Student: The target is [ribosomal protein bS18]-alanine N-acetyltransferase from Gammaproteobacteria.

Target sequence: MQIGLLSFSHLPQVMDIENEAYPWPWTEGMFADSIRSGHLCYLASDGDRALGYIVAYVAAGECHILNVCVDPAEQGNGLGRKLLRYALGVALDLGANEAFLEVRVSNDAAINLYEATGFEVVGVRPRYYPADDGREDALVYRLELSTINR

Starting minibinder: ETEAERTGRRLRGEVFALIAFQQYVDDDDEEADEDMGELLRTLTPDELEQFVGKFIAHARELPRNPRVQQGRRRLIRVLERQGHHDLAEAVRAV

Structure prediction before any mutation:
């Protein structure tokens, strides 16, 4: 298993994973926009097989985590943690002091990952995400990057 | 941690949430405009200036980011509706 740059050629496999993992997936265009924008886009892979990915960006001393996803078949193996820590390490090297992300209040697995990494809640955004019966709240998480163990 | 440091951290989180939220709404979503308006009304004048300044810092570094640009347009509309014309012009000038 290795982590490297996510490129346009990976998008077919990324979309297969994204569509399986989420009821409201990112579109291929959103991934393409991130790649064109020079975001931090990384892929975890085993040979030619995509296992997971992360998209983030750094601006104004902040790292924003936009999407982190592991193929459902590969979950439970610590790949999400590896992807997250990889991107945060790059963000720290690029001069970010803190990281932010949002997460559905119902996404217990992601919440556990973020809190185990050292993220703490700094806000709640009511009715943030699309959902079957209207919208779902988001937790806004923050991490002080000086506190991560690399 | 001082109160100013807590306020700064909260406002940075709010700017992040503004930008990230744009992926879930259209540019012309009136409910999204109203939600932003409600948020801005909770800010003191000094907090509003900080919020706008932090947003501008992102917009300067990410001029082609579609979420940042959609957030910029929404922020301008809401600031103008609330009579904050100088701040709206500062966001427009980025």
């Amino acid at each position: 298993m290795q982590i490297g740059l996510l490129s346009f050629s990976h998008l077919p496999q990324v979309m297969d994973i994204e569509n399986e993992a989420y009821p409201w997936p990112w579109t291929e265009g959103m991934f393409a926009d991130s790649i064109r924008s020079g975001h931090l886009c990384y892929l975890a892979s085993d040979g030619d097989r995509a296992l997971g990915y992360i998209v983030a960006y750094v601006a104004a001393g902040e790292c924003h985590i936009l999407n982190v996803c592991v193929d459902p078949a590969e979950q439970g193996n610590g790949l999400g943690r590896k992807l997250l820590r990889y991107a945060l390490g790059v963000a720290l090297d690029l001069g970010a002091n803190e990281a932010f992300l949002e997460v559905r209040v119902s996404n217990d697995a992601a919440i556990n990952l973020y809190e185990a990494t050292g993220f703490e809640v700094v806000g709640v955004r009511p009715r943030y995400y699309p959902a079957d019966d209207g919208r779902e709240d988001a937790l806004v998480y923050r991490l002080e990057l000086s506190t991560i163990n690399r | 941690e001082t109160e100013a440091e807590r306020t700064g951290r909260r406002l940075r989180g709010e700017v992040f949430a503004l930008i990230a939220f744009q992926q879930y709404v259209d540019d012309d979503d009136e409910e999204a405009d109203e939600d932003m308006g409600e948020l801005l009304r909770t800010l003191t004048p000094d907090e509003l200036e900080q919020f706008v300044g932090k947003f501008i810092a992102h917009a300067r570094e990410l001029p082609r980011n579609p979420r940042v640009q959609q957030g910029r347009r929404r922020l301008i509309r809401v600031l103008e509706r609330q009579g904050h014309h100088d701040l709206a012009e500062a966001v427009r000038a980025v």

Tutor: Every structure and outcome here comes from computational prediction, not from laboratory measurement.

Student: What does the binder mutation Q23L do?

Tutor: It underperforms the starting design in silico by a wide margin. Q23, in the binder's first helix, hydrogen bonds to the target's W26 and rests against its M30. Leucine could suit the methionine but has no side-chain group to make that bond, which may be why no reliable complex is predicted. The starting design remains the parent.

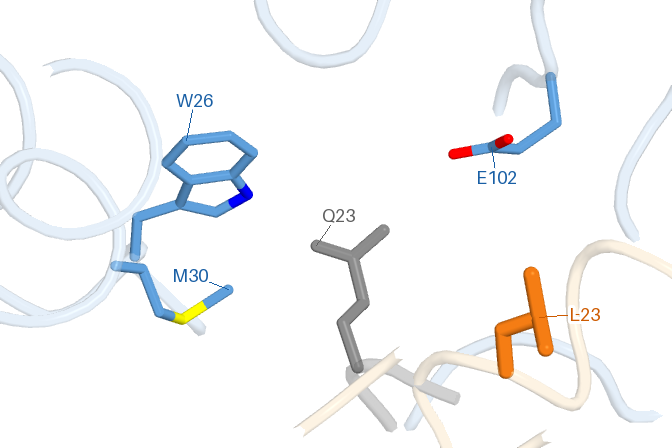
Q23L laid onto the parent's pose near target W26, M30 and E102, with the old side chain gray, the new one orange and target residues blue. The close-ups each come from a single predicted structure, whose polar contacts are dashed; the text follows the consensus of the predictions, so the two can differ.

Student: What about R67L, in the binder's fourth helix?

Tutor: This variant far outperforms the parent in silico. The arginine lies against the target's W26, whereas the leucine only grazes its L66, so added contact does not explain the gain. Perhaps a long, charged side chain is costly beside these hydrophobic residues. R67L is carried forward in the new parent.

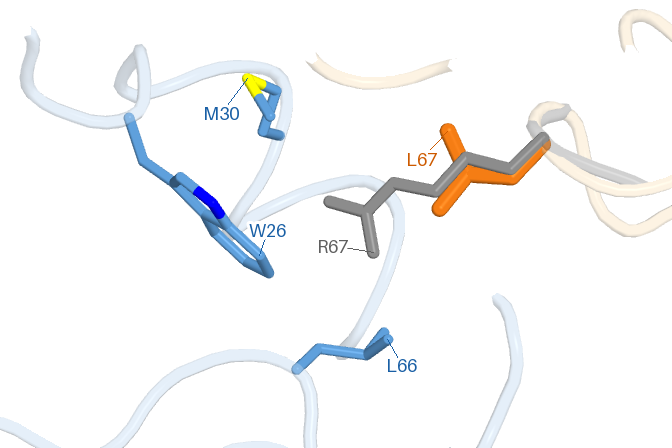
R67L, shown with target residues W26, M30 and L66.

Student: How does F16D fare, in the first helix?

Tutor: It underperforms badly in silico. The binder's F16 ring sits against the target's H64, F100, L101, E102 and V140, and with aspartate the binder cannot be placed with confidence. A likely reason is that it brings a negative charge close to the target's acidic E62 and E102.

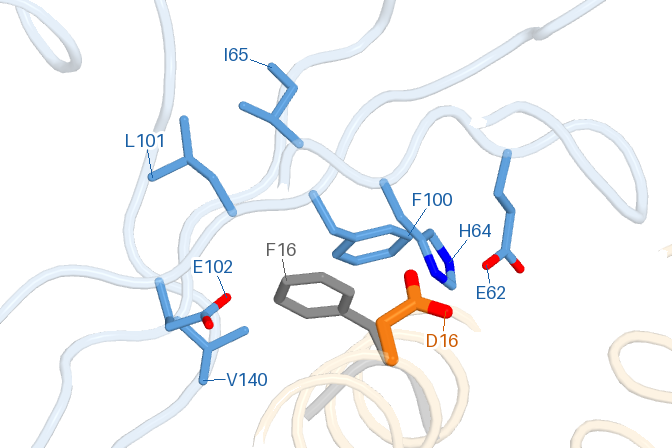
F16D laid onto the parent's pose, among target residues including E62, H64, F100 and E102.

Student: And reversing a charge in the third helix, with E61K?

Tutor: In silico, that underperforms the parent by a long way. The binder's E61 leans on the target's A59 and hydrogen bonds to the backbone of its A60, in a loop. The lysine variant has no dependable pose. Lysine cannot accept a hydrogen bond as glutamate can, so it probably gives up that backbone anchor.

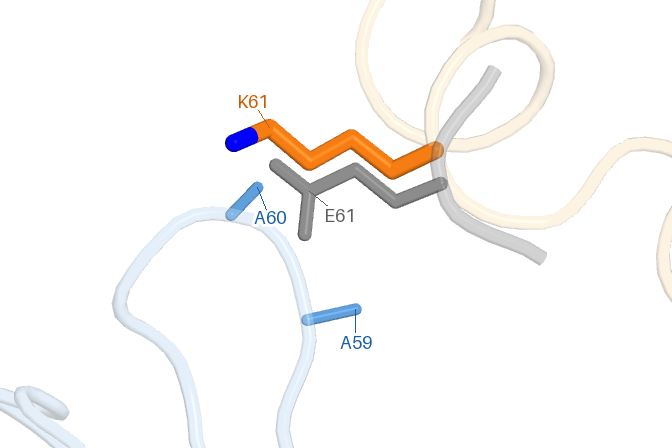
E61K beside target residues A59 and A60.

Student: What happens with H58R, in the same helix?

Tutor: The variant strongly underperforms in silico. In the parent, binder H58 fits against the target's A59 and A60 and hydrogen bonds to its E62 and H64. Arginine might seem a natural partner for that glutamate, yet the modelled complex becomes uncertain. Its longer side chain may not fit where the compact ring does.

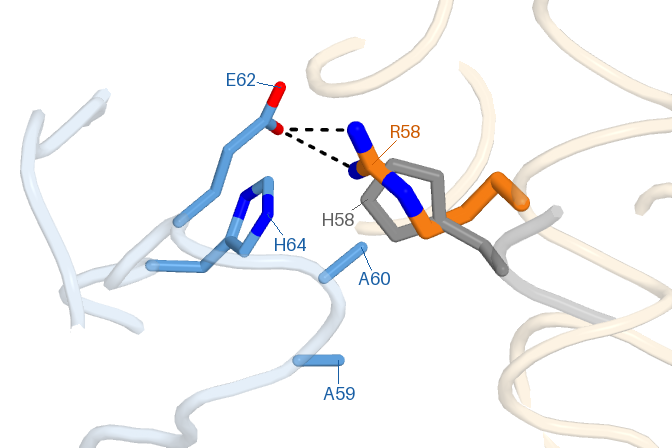
H58R with target residues A59, A60, E62 and H64.

Student: Back in the first helix, what does A17M give?

Tutor: A design that underperforms heavily in silico. Binder A17 touches the target's R125 and makes a backbone hydrogen bond to its Y128. Methionine reaches target R125, Y128 and V140, but the hydrogen bond disappears. The extra bulk may hold the helix off this loop, at a cost that the added packing does not repay.

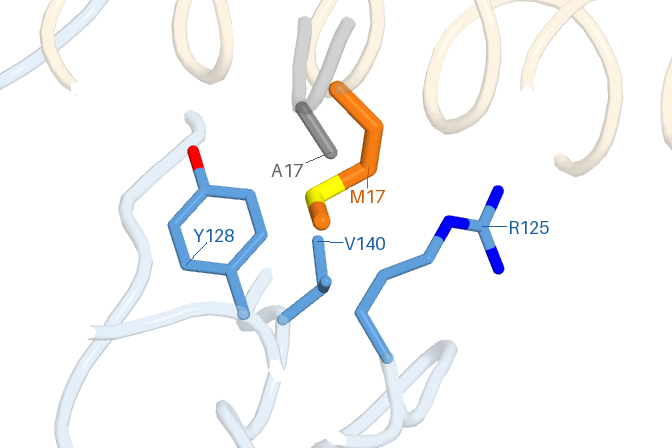
A17M among target residues R125, Y128 and V140.

Student: How does F16Q compare with the parent?

Tutor: It outperforms the parent in silico. Glutamine still lies against the target's H64 and F100, gives up the ring's contacts with L101, E102 and V140, and hydrogen bonds to target Y57, E62 and H64. Elsewhere, binder A17 now touches target E102, while binder H58 loses its bond and packing with target H64. A neutral amide seems to satisfy the polar groups on these strands without aspartate's charge. F16Q joins R67L in the parent.

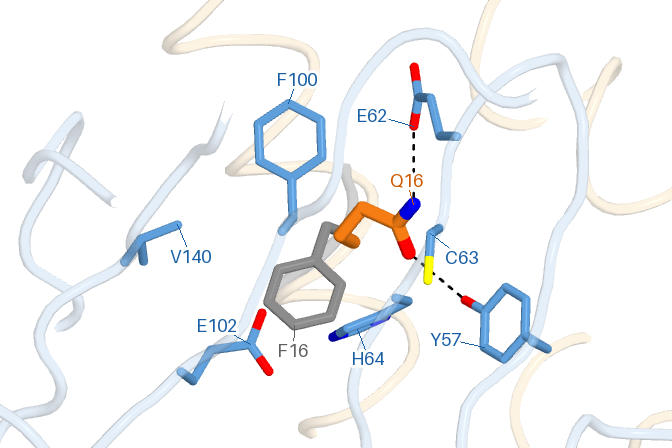
F16Q with nearby target residues, including Y57, E62, H64 and F100.

Student: What if the binder's H58 takes a different ring, through H58F?

Tutor: Then it underperforms markedly in silico. Phenylalanine keeps the contacts with target A59 and A60, and binder E61 gains packing against A60, but the hydrogen bond to target E62 becomes a simple touch. Taken with H58R, this suggests that the site needs both histidine's shape and its polarity.

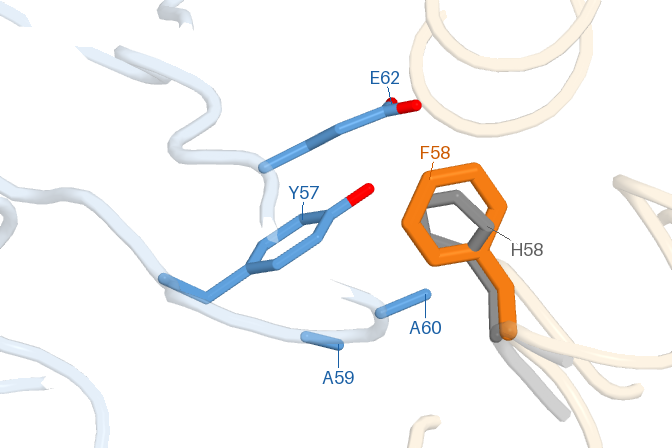
H58F near target residues Y57, A59, A60 and E62.

Student: What is the result for I19Y, in the first helix?

Tutor: It underperforms in silico, and the gap is large. The binder's I19 only brushes the target's Y57, and tyrosine does the same. The contacts do not explain this loss.

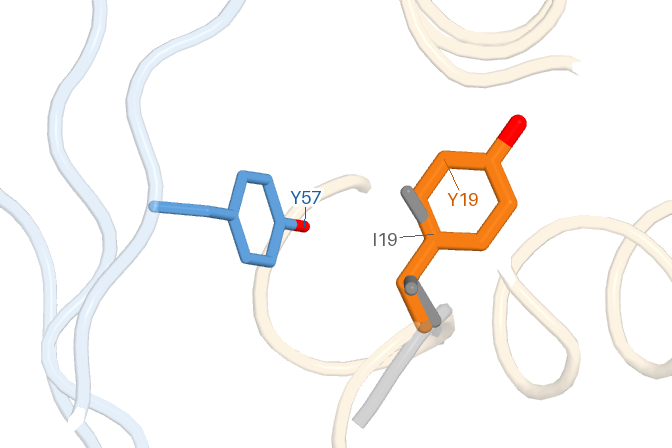
I19Y next to target residue Y57.

Student: And G13I, earlier in that helix?

Tutor: This one severely underperforms the parent in silico. Binder G13 lies just within reach of the target's F100 and V140, and with isoleucine no convincing arrangement emerges. Those hydrophobic neighbors might seem to invite a greasy side chain, but the helix probably passes too close to leave room for a branched one.

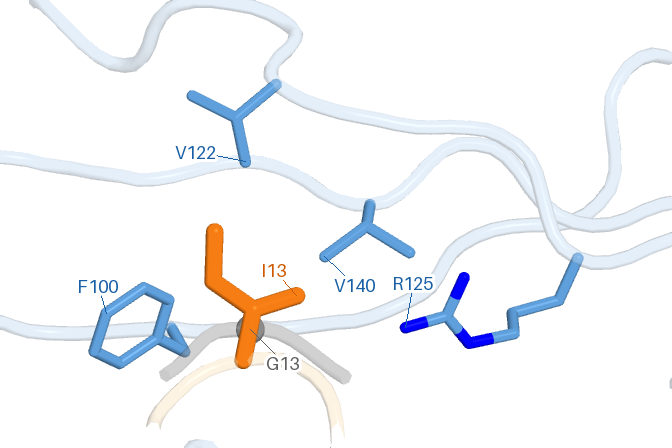
G13I with target residues F100, V122, R125 and V140.

Student: Where does E61W rank?

Tutor: Far below the parent, which it underperforms in silico. Where glutamate meets target A59 and bonds to the backbone of A60, tryptophan leaves the binder's placement unresolved. Like lysine, it lacks a side-chain acceptor for that bond, and its size may add to the trouble.

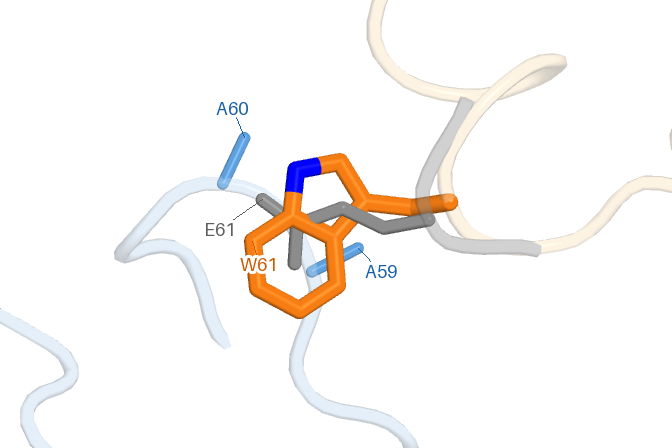
E61W alongside target residues A59 and A60.

Student: What comes of R10G, in the first helix?

Tutor: The variant underperforms sharply in silico. Binder R10 only skims the target's V122, and glycine makes no lasting contact. Its neighbors change too: binder R9 leaves target R142, ending both their packing and a close approach of like charges, and binder R12 stops packing against target E62. Glycine may loosen this stretch of helix and so disturb residues beyond its own position.

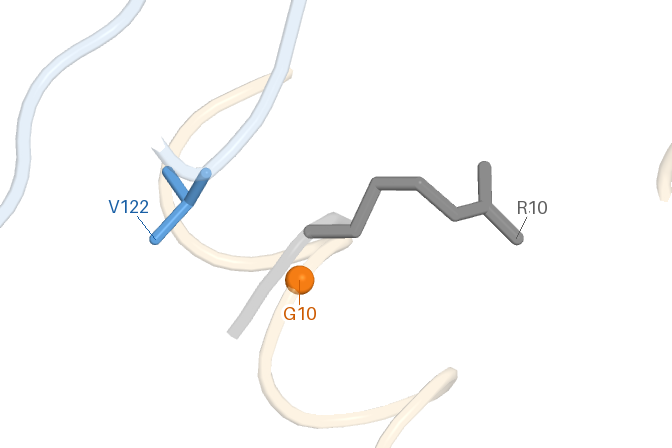
R10G near target residue V122.

Student: How about A20I, farther along that helix?

Tutor: In silico it underperforms by a large margin. The binder's A20 makes glancing contact with the target's H64, E102 and Y128, while the isoleucine variant yields no trustworthy pose. As at binder positions 13 and 17, a small residue may be what lets the helix lie close.

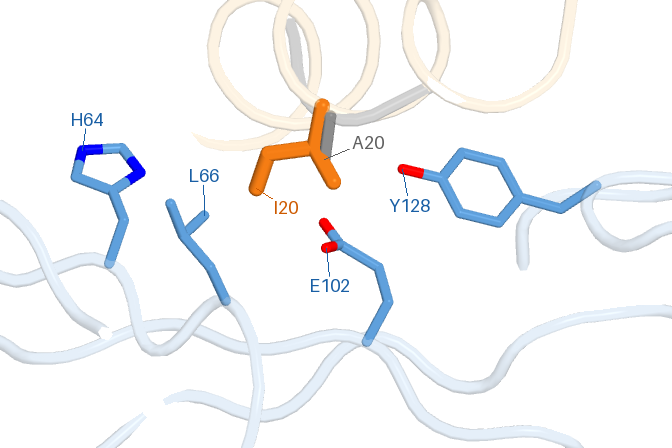
A20I among target residues H64, L66, E102 and Y128.

Student: What does I19V do?

Tutor: It greatly underperforms in silico, although valine is only one carbon smaller. The faint contact with target Y57 persists, and binder H58 no longer rests on target A60. Since tyrosine also fares poorly, isoleucine may support the binder's own packing, but the contacts give no clear cause.

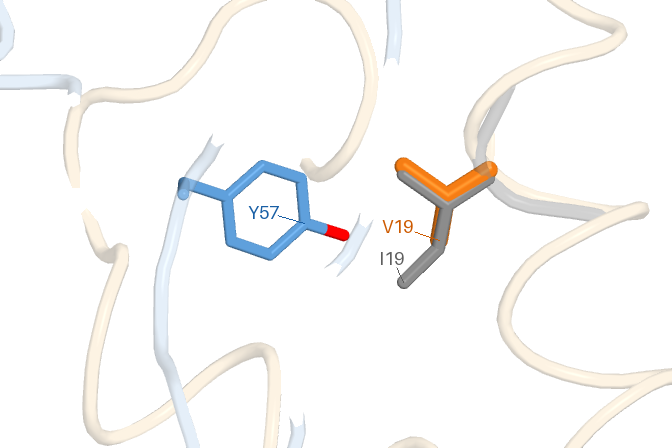
I19V beside target residue Y57.

Student: And E61I, in the third helix?

Tutor: That variant underperforms steeply in silico. No well-defined complex is predicted in place of the one where glutamate holds target A59 and A60. Isoleucine could in principle pack against an alanine, but its side chain offers nothing to a backbone polar group.

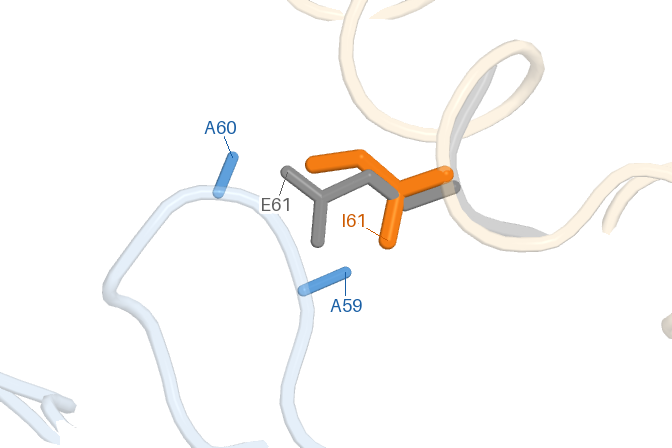
E61I with target residues A59 and A60.

Student: How does E61A turn out?

Tutor: It also underperforms the parent substantially in silico. Alanine still touches target A59, but the hydrogen bond to the A60 backbone is gone, as is binder H58's packing against that residue. Large, small and positive replacements all lose here, which points to glutamate's hydrogen bond as the likely requirement.

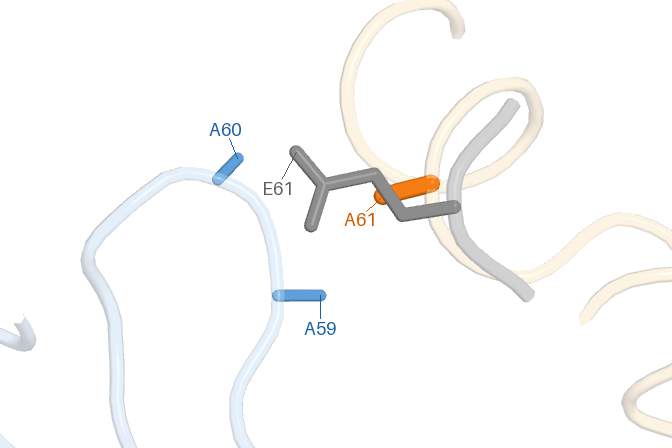
E61A next to target residues A59 and A60.

Student: What about Q16N, in the first helix?

Tutor: Asparagine outperforms glutamine in silico, and the mutation is kept. It retains the hydrogen bonds to target E62 and H64 and the packing against H64 and F100, while dropping the bond to target Y57. The contacts alone do not explain the gain. The shorter amide may fit more easily, or have less flexibility to lose.

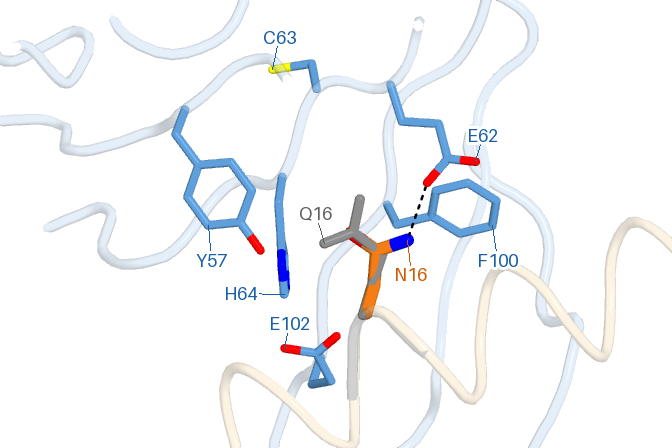
Q16N with surrounding target residues, including Y57, E62, H64 and F100.

Student: Which design ranks highest overall?

Tutor: The one carrying F16N+R67L. It far outperforms the starting design in silico, and its interface is predicted with confidence.

Its sequence: ETEAERTGRRLRGEVNALIAFQQYVDDDDEEADEDMGELLRTLTPDELEQFVGKFIAHARELPRNPLVQQGRRRLIRVLERQGHHDLAEAVRAV

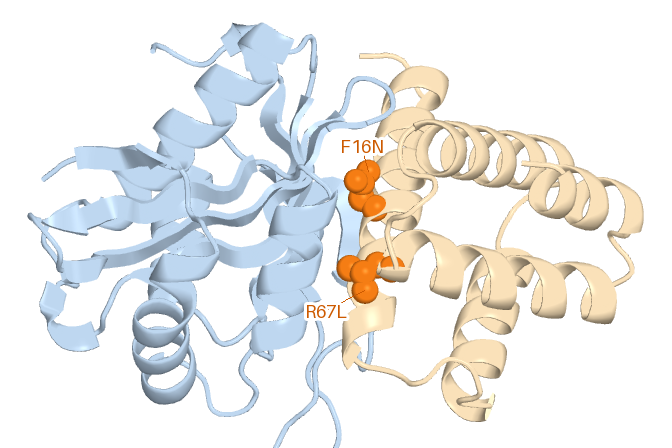
The whole final complex, with the target pale blue, the binder pale orange and the side chains changed by F16N+R67L as orange spheres.

Student: So what does this target want from a binder?

Tutor: The predictions favor a first helix that lies close to the target's strands and its Y128 loop, with small residues at binder positions 13, 17 and 20. Position 16 does best with a neutral amide, especially asparagine, bonding to target E62 and H64. They also favor keeping the binder's polar anchors: Q23 for target W26, H58 for target E62, and E61 for the backbone of target A60. Leucine is preferred over arginine at binder position 67, and binder R10 and I19 are worth keeping despite their light contact.

The final model also sets binder F21 and Y24 against the Y128 loop. Salt bridges join binder R12 to target E62 and E98, binder E14 to target R125, binder D35 to target R127, and binder K54 to target E62, though no variant tests these binder residues.

The predictions argue against aspartate at binder position 16, glycine at 10, bulk where the helix runs close to the target, and trading the polar anchors for hydrophobic or positively charged side chains.